Designing a minibinder against a JAB domain-containing protein

The target is a JAB domain-containing protein from Methanogenium: MNTDTVFSVPLPVLQFERTIRNLTDAEITGIFSMEGIHILTLHAVDTGVGFFTVIPVEMKEQIQGCILTHNHPSGRSFTKRDLEEASFFALAEIRVVGRFGIYSMKPGGVGWPAPRVIAEAFTSIEDDPDFQAEIDNFRFRTNQFRYAKGSVSGIERILSDILCERVATALNLTYRRSIRRDTGNTVLQA

The starting design is a 64-residue minibinder: MSPEDEEIAEFYARRFESLAESFPGLSAEQLKAVARELVERDAGLPGVRVALKRFFDRLDRAAQ

Predicted starting complex, target first:
């Protein structure tokens, strides 16, 4: 039996994601019940150099056990902030979509770790010298292949996915994704 | 301040700290403007007002 994919959510969630995943000039958040009832839509504040969203605290009880989805124009996976939010609101699932992929994070059998524990896991992995060396080597090799779409944003997307996988493993979270396969031509050419 | 108001203040304090960390190129005035917009729906809550005041005071001290 295979019931654990990024597509194992109510159809309204998938439909909403199709409307937001290709946005480049906005970040939009949708929150749905496990039954697919649309509860809330939020538009991120545009800071001029990026987007930032805060869910109103008054919604905490209404969205407990819900599914949150949002887009990242950059195509990156979850930030530390995303997972802290999932923990604080006790979400059943948090999702991020972009042009090249869908990412999903769920709590493990014991629930989400506290927001501070999540933040510490990110910091611990980011500060690991072996991880930093791997990132530096990856950036160096990738920077030798100059093409507009595969330059900085493509590198950062891949690195965010690796970081999220390590965080999920460390915290016993369920991380899944469906990433459109990049060809060597799109990644290796400048 | 009630325990609920303290929880709210802590939540927003962490979000404002994250905002500043995420966008280090923003000026104090830009950060204040974003912070006000972020909390527009919660602006009447005592915890939110406390968190905003503390954040603004910190930004003002850093700009000196």
């Amino acid at each position: 039996m295979n019931t654990d994919t990024v597509f194992s959510v109510p159809l309204p969630v998938l439909q909403f994601e199709r409307t937001i995943r290709n946005l480049t000039d906005a970040e939009i958040t949708g929150i749905f019940s496990m039954e697919g009832i649309h509860i809330l839509t939020l538009h991120a504040v545009d800071t001029g150099v990026g987007f930032f969203t805060v869910i109103p605290v008054e919604m905490k009880e209404q969205i407990q056990g819900c599914i949150l989805t949002h887009n990242h124009p950059s195509g990156r996976s979850f930030t530390k902030r995303d997972l802290e939010e999932a923990s604080f609101f006790a979400l059943a699932e948090i999702r991020v979509v972009g042009r090249f992929g869908i990412y999903s994070m769920k709590p493990g059998g014991v629930g989400w770790p506290a927001p501070r524990v999540i933040a510490e896991a990110f910091t611990s992995i980011e500060d690991d010298p072996d991880f930093q060396a791997e990132i530096d080597n990856f950036r160096f090799r990738t920077n030798q292949f100059r093409y507009a779409k595969g330059s900085v944003s493509g590198i950062e997307r891949i690195l965010s996915d690796i970081l999220c996988e390590r965080v999920a493993t460390a915290l016993n979270l369920t991380y899944r994704r469906s990433i459109r396969r990049d060809t060597g031509n799109t990644v290796l050419q400048a | 301040m009630s325990p609920e108001d303290e929880e709210i203040a802590e939540f927003y304090a962490r979000r404002f700290e994250s905002l500043a960390e995420s966008f280090p190129g923003l000026s104090a005035e830009q950060l204040k403007a974003v912070a006000r917009e972020l909390v527009e729906r919660d602006a009447g809550l005592p915890g939110v007002r406390v968190a905003l005041k503390r954040f603004f005071d910190r930004l003002d001290r850093a700009a000196q």

All structures and binding outcomes described here are computed predictions, not measurements.

The first trial, F11Y/R15D, has a strongly negative predicted effect against the starting design, our initial baseline. Both positions lie on the binder's first helix, where F11 rests against target V57, F88 and F89, while R15 touches target V54 and R81 and forms a salt bridge with E85. The variant has no reliable pose, and this pair alone cannot tell us which substitution is responsible.

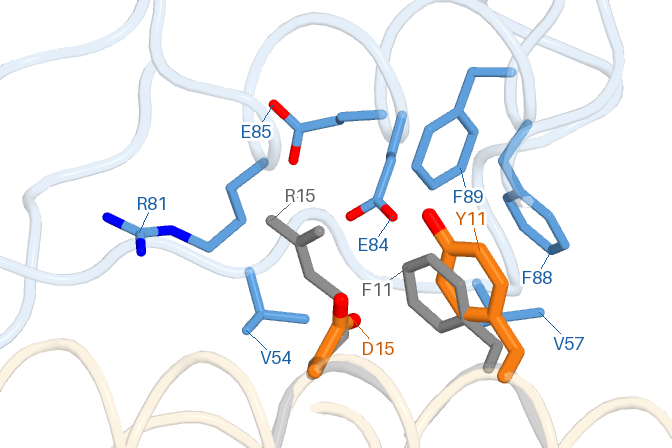
F11Y/R15D overlaid on the baseline pose near target V57, E85, F88 and F89, with old side chains gray, new ones orange and target residues blue. The close-ups each come from a single predicted structure, whose polar contacts are dashed; some don't hold up in repeat predictions, and the text doesn't count them.

With R15D alone, predicted affinity is again far lower, so this substitution is enough to unsettle the complex. Aspartate replaces a long, positive side chain with a short, negative one near target E84 and E85, plausibly turning attraction into repulsion.

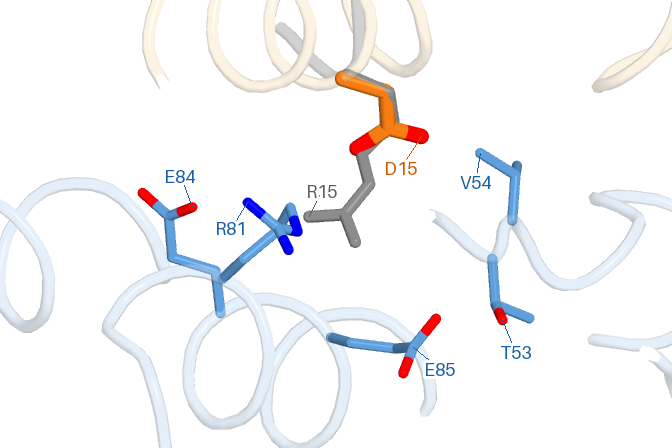
R15D overlaid on the baseline pose, with target V54, R81, E84 and E85.

Next comes E21Y/E37D, whose predicted effect is strongly negative. In the baseline, binder E21 pairs with target K80, and E37, on the second helix, leans on target V45. Tyrosine cannot keep the salt bridge and aspartate has less reach, but with no dependable pose either or both could be at fault.

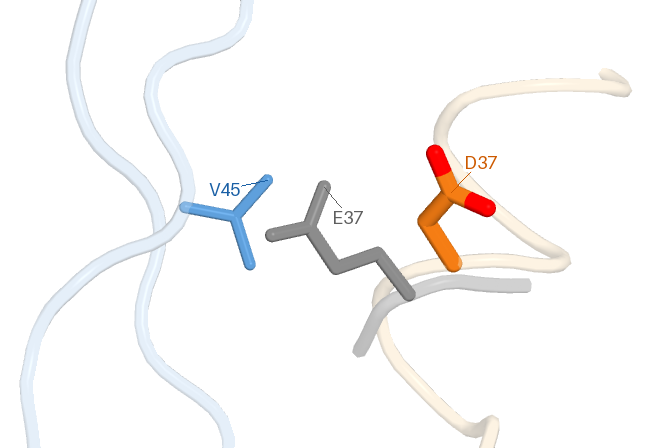
E37D beside target V45.

L19K/F23S gives much lower predicted affinity. Binder L19, on the first helix, contacts target F52, and F23, in the following loop, covers target T47, V49, G50 and F52. Making both polar may remove too much hydrophobic contact at once, although the complex is too uncertain to separate their effects.

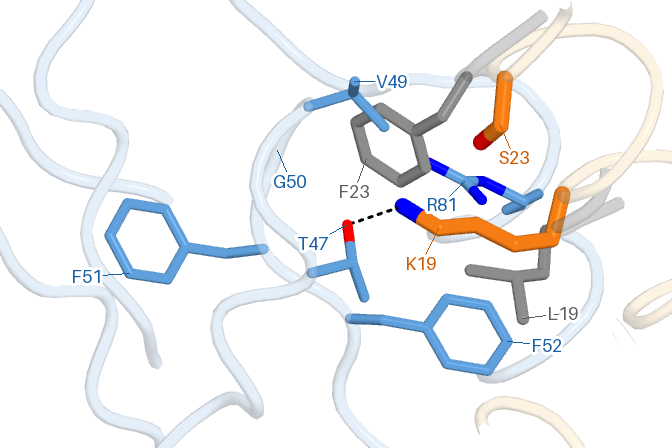
L19K/F23S with target T47, V49, G50 and F52.

For S22P, the predicted effect is also strongly negative, and no convincing pose emerges. The serine sits at the end of the binder's first helix and hydrogen bonds to target R81. Proline lacks both the hydroxyl and a backbone NH, so it probably distorts the last turn as well as losing that bond.

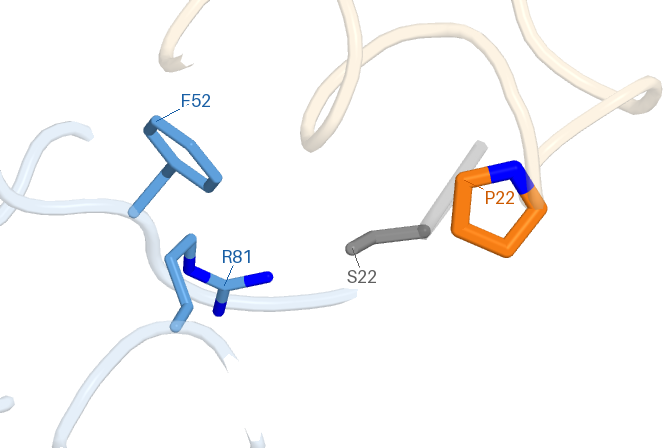
S22P overlaid on the baseline pose, with target F52 and R81.

L38I leaves predicted affinity essentially unchanged and is not kept. From the binder's second helix, leucine reaches target V45, F52, T53 and V54, whereas isoleucine retains only F52 and V54. Binder R15 also shifts from target R81 to the backbone of I55. A differently branched hydrophobic side chain seems adequate here.

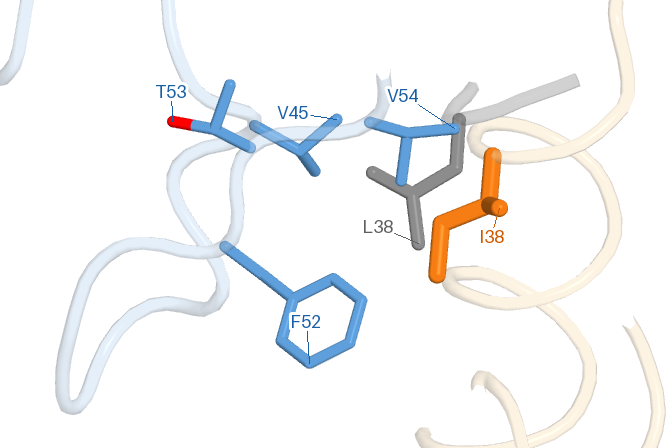
L38I among target V45, F52, T53 and V54.

Predicted affinity is lower with R14H/E21Y. Binder R14, on the first helix, forms a salt bridge with target E84 but lies close to the like charge of R116, while E21 again gives up its pairing with target K80. The new contacts cannot be placed with confidence. E21Y has now appeared in two unfavorable pairs, which makes it suspect without isolating it.

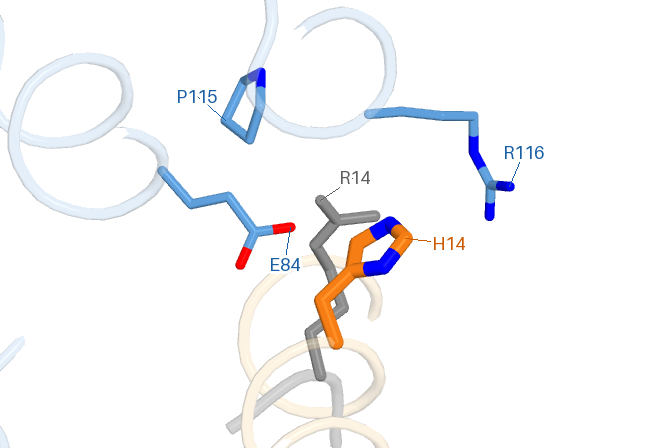
R14H near target E84, P115 and R116.

R15Y has a negative predicted effect, and its pose is uncertain too. Tyrosine offers plenty of surface for packing, but lacks arginine's charge and flexibility. Taken with R15D, this suggests that a long, positive hydrogen bond donor suits the space between target V54 and E85.

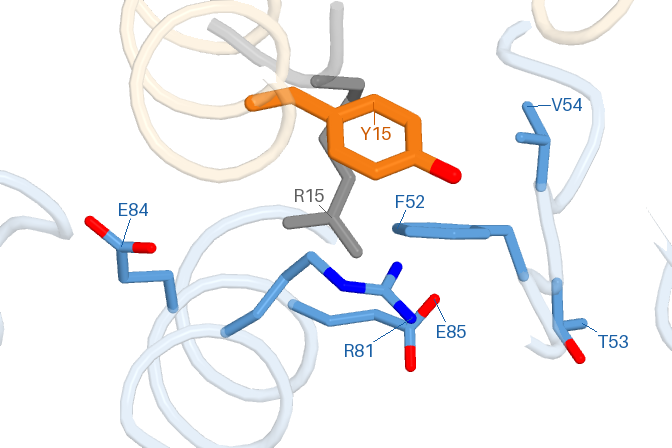
R15Y with target T53, V54, R81 and E85.

With Y12W, predicted affinity is higher, and the variant becomes the baseline. The tyrosine on the binder's first helix touched target V54 and V57, while tryptophan contacts only V54. Nearby, binder F11 gains contact with target E85, and R15 leaves target R81 to hydrogen bond with the backbone of I55. The larger ring may seat the helix better, but L38I produced the same R15 shift without benefit, so that shift is an incomplete explanation.

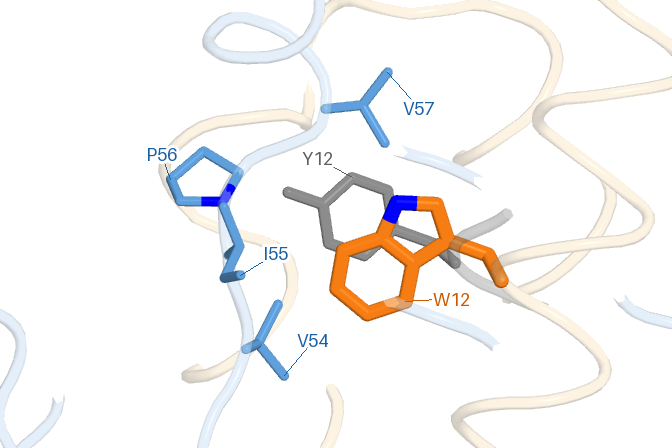
Y12W against target V54, I55, P56 and V57.

The predicted effect of F11Y/F23D is positive, and both substitutions are carried forward. Binder Y11 keeps the phenylalanine's contacts with target E85, F88 and F89, while D23 gives up most of the old ring's footprint and touches only target V49. Binder I8 now reaches target F88, and R15 moves its hydrogen bond to the backbone of target T53, coming near R81 again. The pair does not reveal which substitution helps.

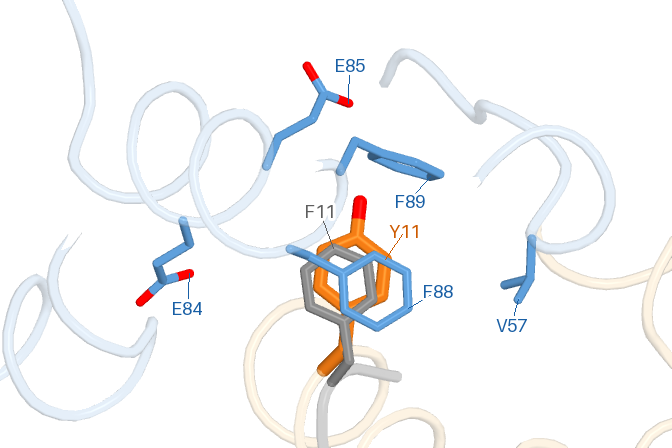
F11Y with target V57, E85, F88 and F89.

The reversion D23F lowers predicted affinity, so D23 stays. Phenylalanine recovers its contacts with target T47, V49, G50 and F52, and binder Y11 gains target V54, I55 and V57. However, binder I8 loses target F88, R14 loses packing against E84, and L19 loses T47. Aspartate is thus preferred alongside Y11 despite its smaller footprint, perhaps because the bulky ring changes how the whole helix sits.

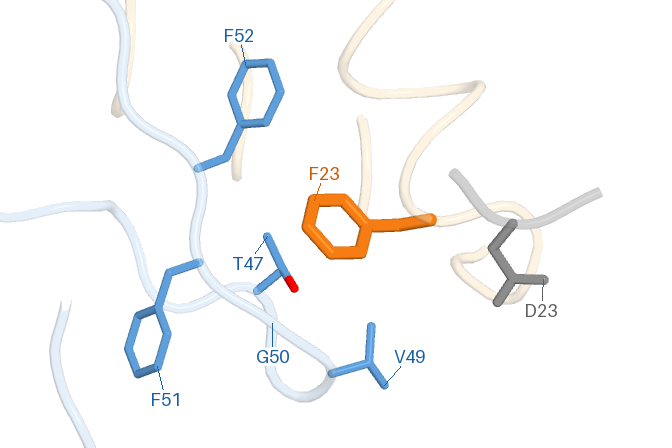
D23F with target T47, V49, G50 and F52.

L38Q brings a large drop in predicted affinity. Glutamine still reaches target F52 and V54 but loses V45, and farther away binder I8, Y11 and S18 lose their contacts with target F88, F89 and R81, respectively. Since isoleucine also lost V45 and was tolerated, the likelier problem is a polar amide placed against a hydrophobic surface.

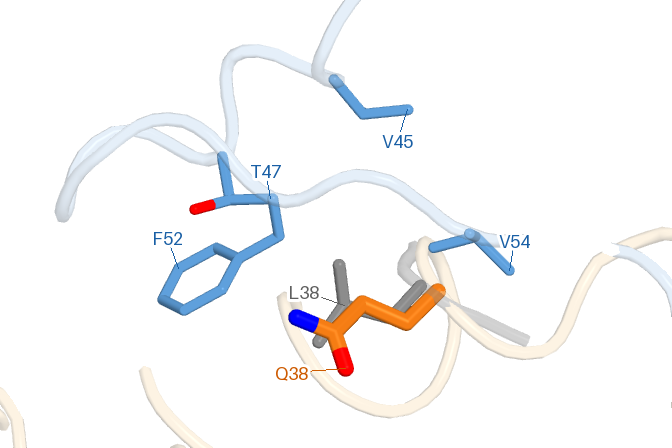
L38Q among target V45, T47, F52 and V54.

For E37Y, the predicted effect is negative. The binder's glutamate only grazes target V45 in the current baseline, and tyrosine lies against it more fully, but binder Y11 loses target F89. The local contacts do not explain the result, though the extra bulk may disturb packing elsewhere.

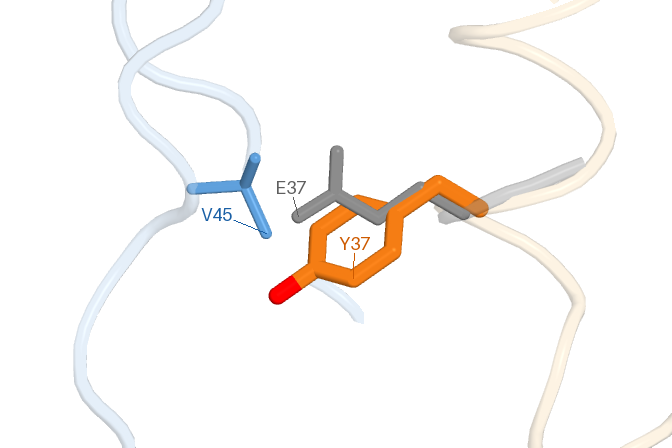
E37Y beside target V45.

R14L makes predicted affinity much higher and gives a new baseline. Leucine touches the same target residues as arginine did, E84, P115 and R116, without putting a positive charge beside R116. That target arginine now packs against binder E10 and forms a salt bridge with binder E17. Relief of repulsion, together with a nonpolar partner for P115, probably outweighs the loss of the binder's R15 salt bridge to target E85 and its S18 hydrogen bond to target R81.

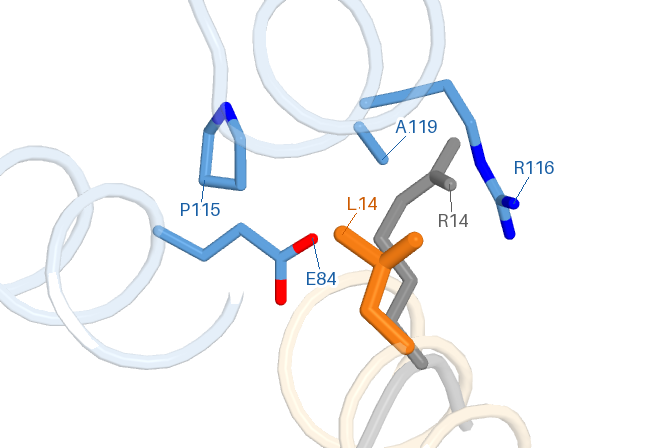
R14L with target E84, P115, R116 and A119.

E17N is neutral in its predicted effect and is not adopted. The glutamate on the binder's first helix pairs with target R116, whereas asparagine makes no persistent contact with the target. That salt bridge apparently contributes little, perhaps because binder E10 also lies against R116.

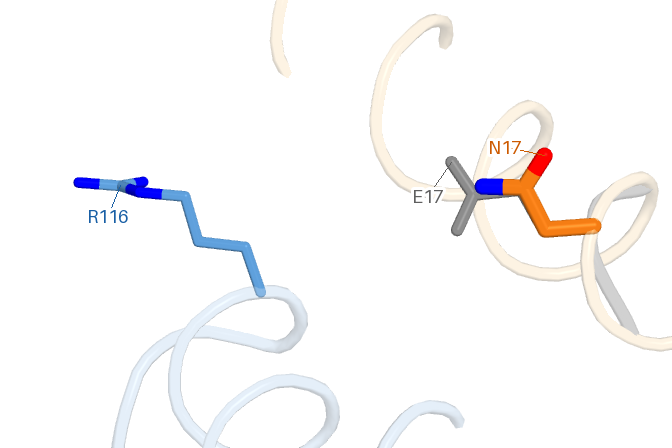
E17N near target R116.

With E17Q, predicted affinity is likewise about the same, and the baseline stands. Glutamine keeps glutamate's length without its charge and also fails to engage target R116 steadily. The gain from R14L therefore seems not to depend on the E17 salt bridge.

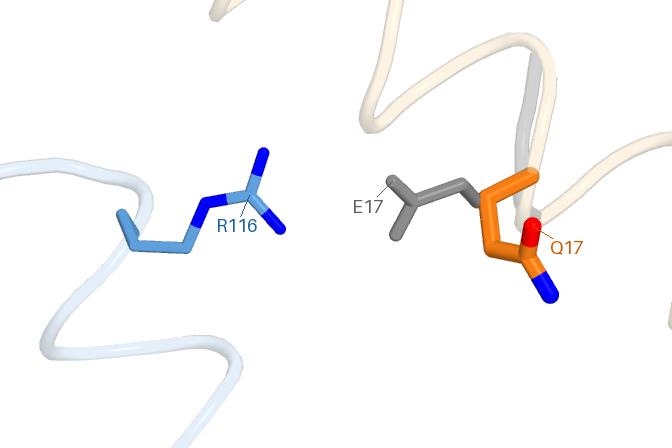
E17Q near target R116.

The best design overall is F11Y/Y12W/R14L/F23D, which has a confidently modelled interface and much higher predicted affinity than the start: MSPEDEEIAEYWALRFESLAESDPGLSAEQLKAVARELVERDAGLPGVRVALKRFFDRLDRAAQ

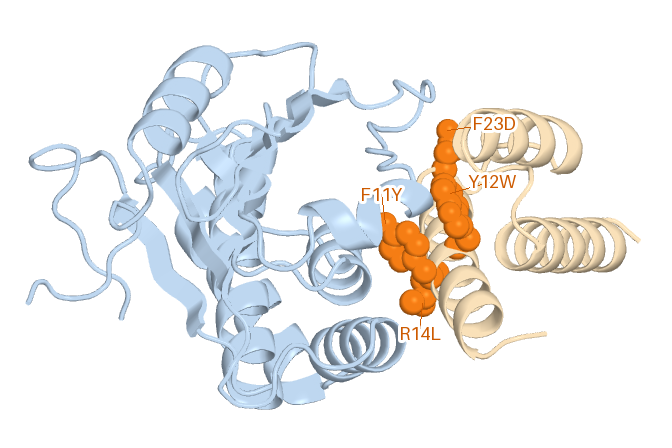
The final complex, with the target pale blue, the binder pale orange and the side chains that differ from the start as orange spheres.

The predictions favor a binder that covers this target's exposed hydrophobic residues while respecting the charges around them. On the binder's first helix, that means an aromatic ring at position 11 against target F88 and F89, tryptophan at 12 against target V54, and leucine in place of arginine at 14, beside target P115 and R116. Position 15 does best with arginine, which ends up hydrogen bonding to the target backbone at T53. On the second helix, position 38 needs a hydrophobic side chain, leucine or isoleucine, against target F52 and V54, and in the loop aspartate is preferred to phenylalanine at 23, next to target V49.

Binder L19 against target F52 and E21 against target K80 are sensible to keep, though neither was changed on its own, while the charge at binder position 17 appears dispensable. The predictions argue against aspartate or tyrosine at binder position 15, proline at 22, tyrosine at 37 and glutamine at 38. They also caution against adding bulk merely to touch more of the target, since larger side chains at 23 and 37 gain local contact yet lower predicted affinity.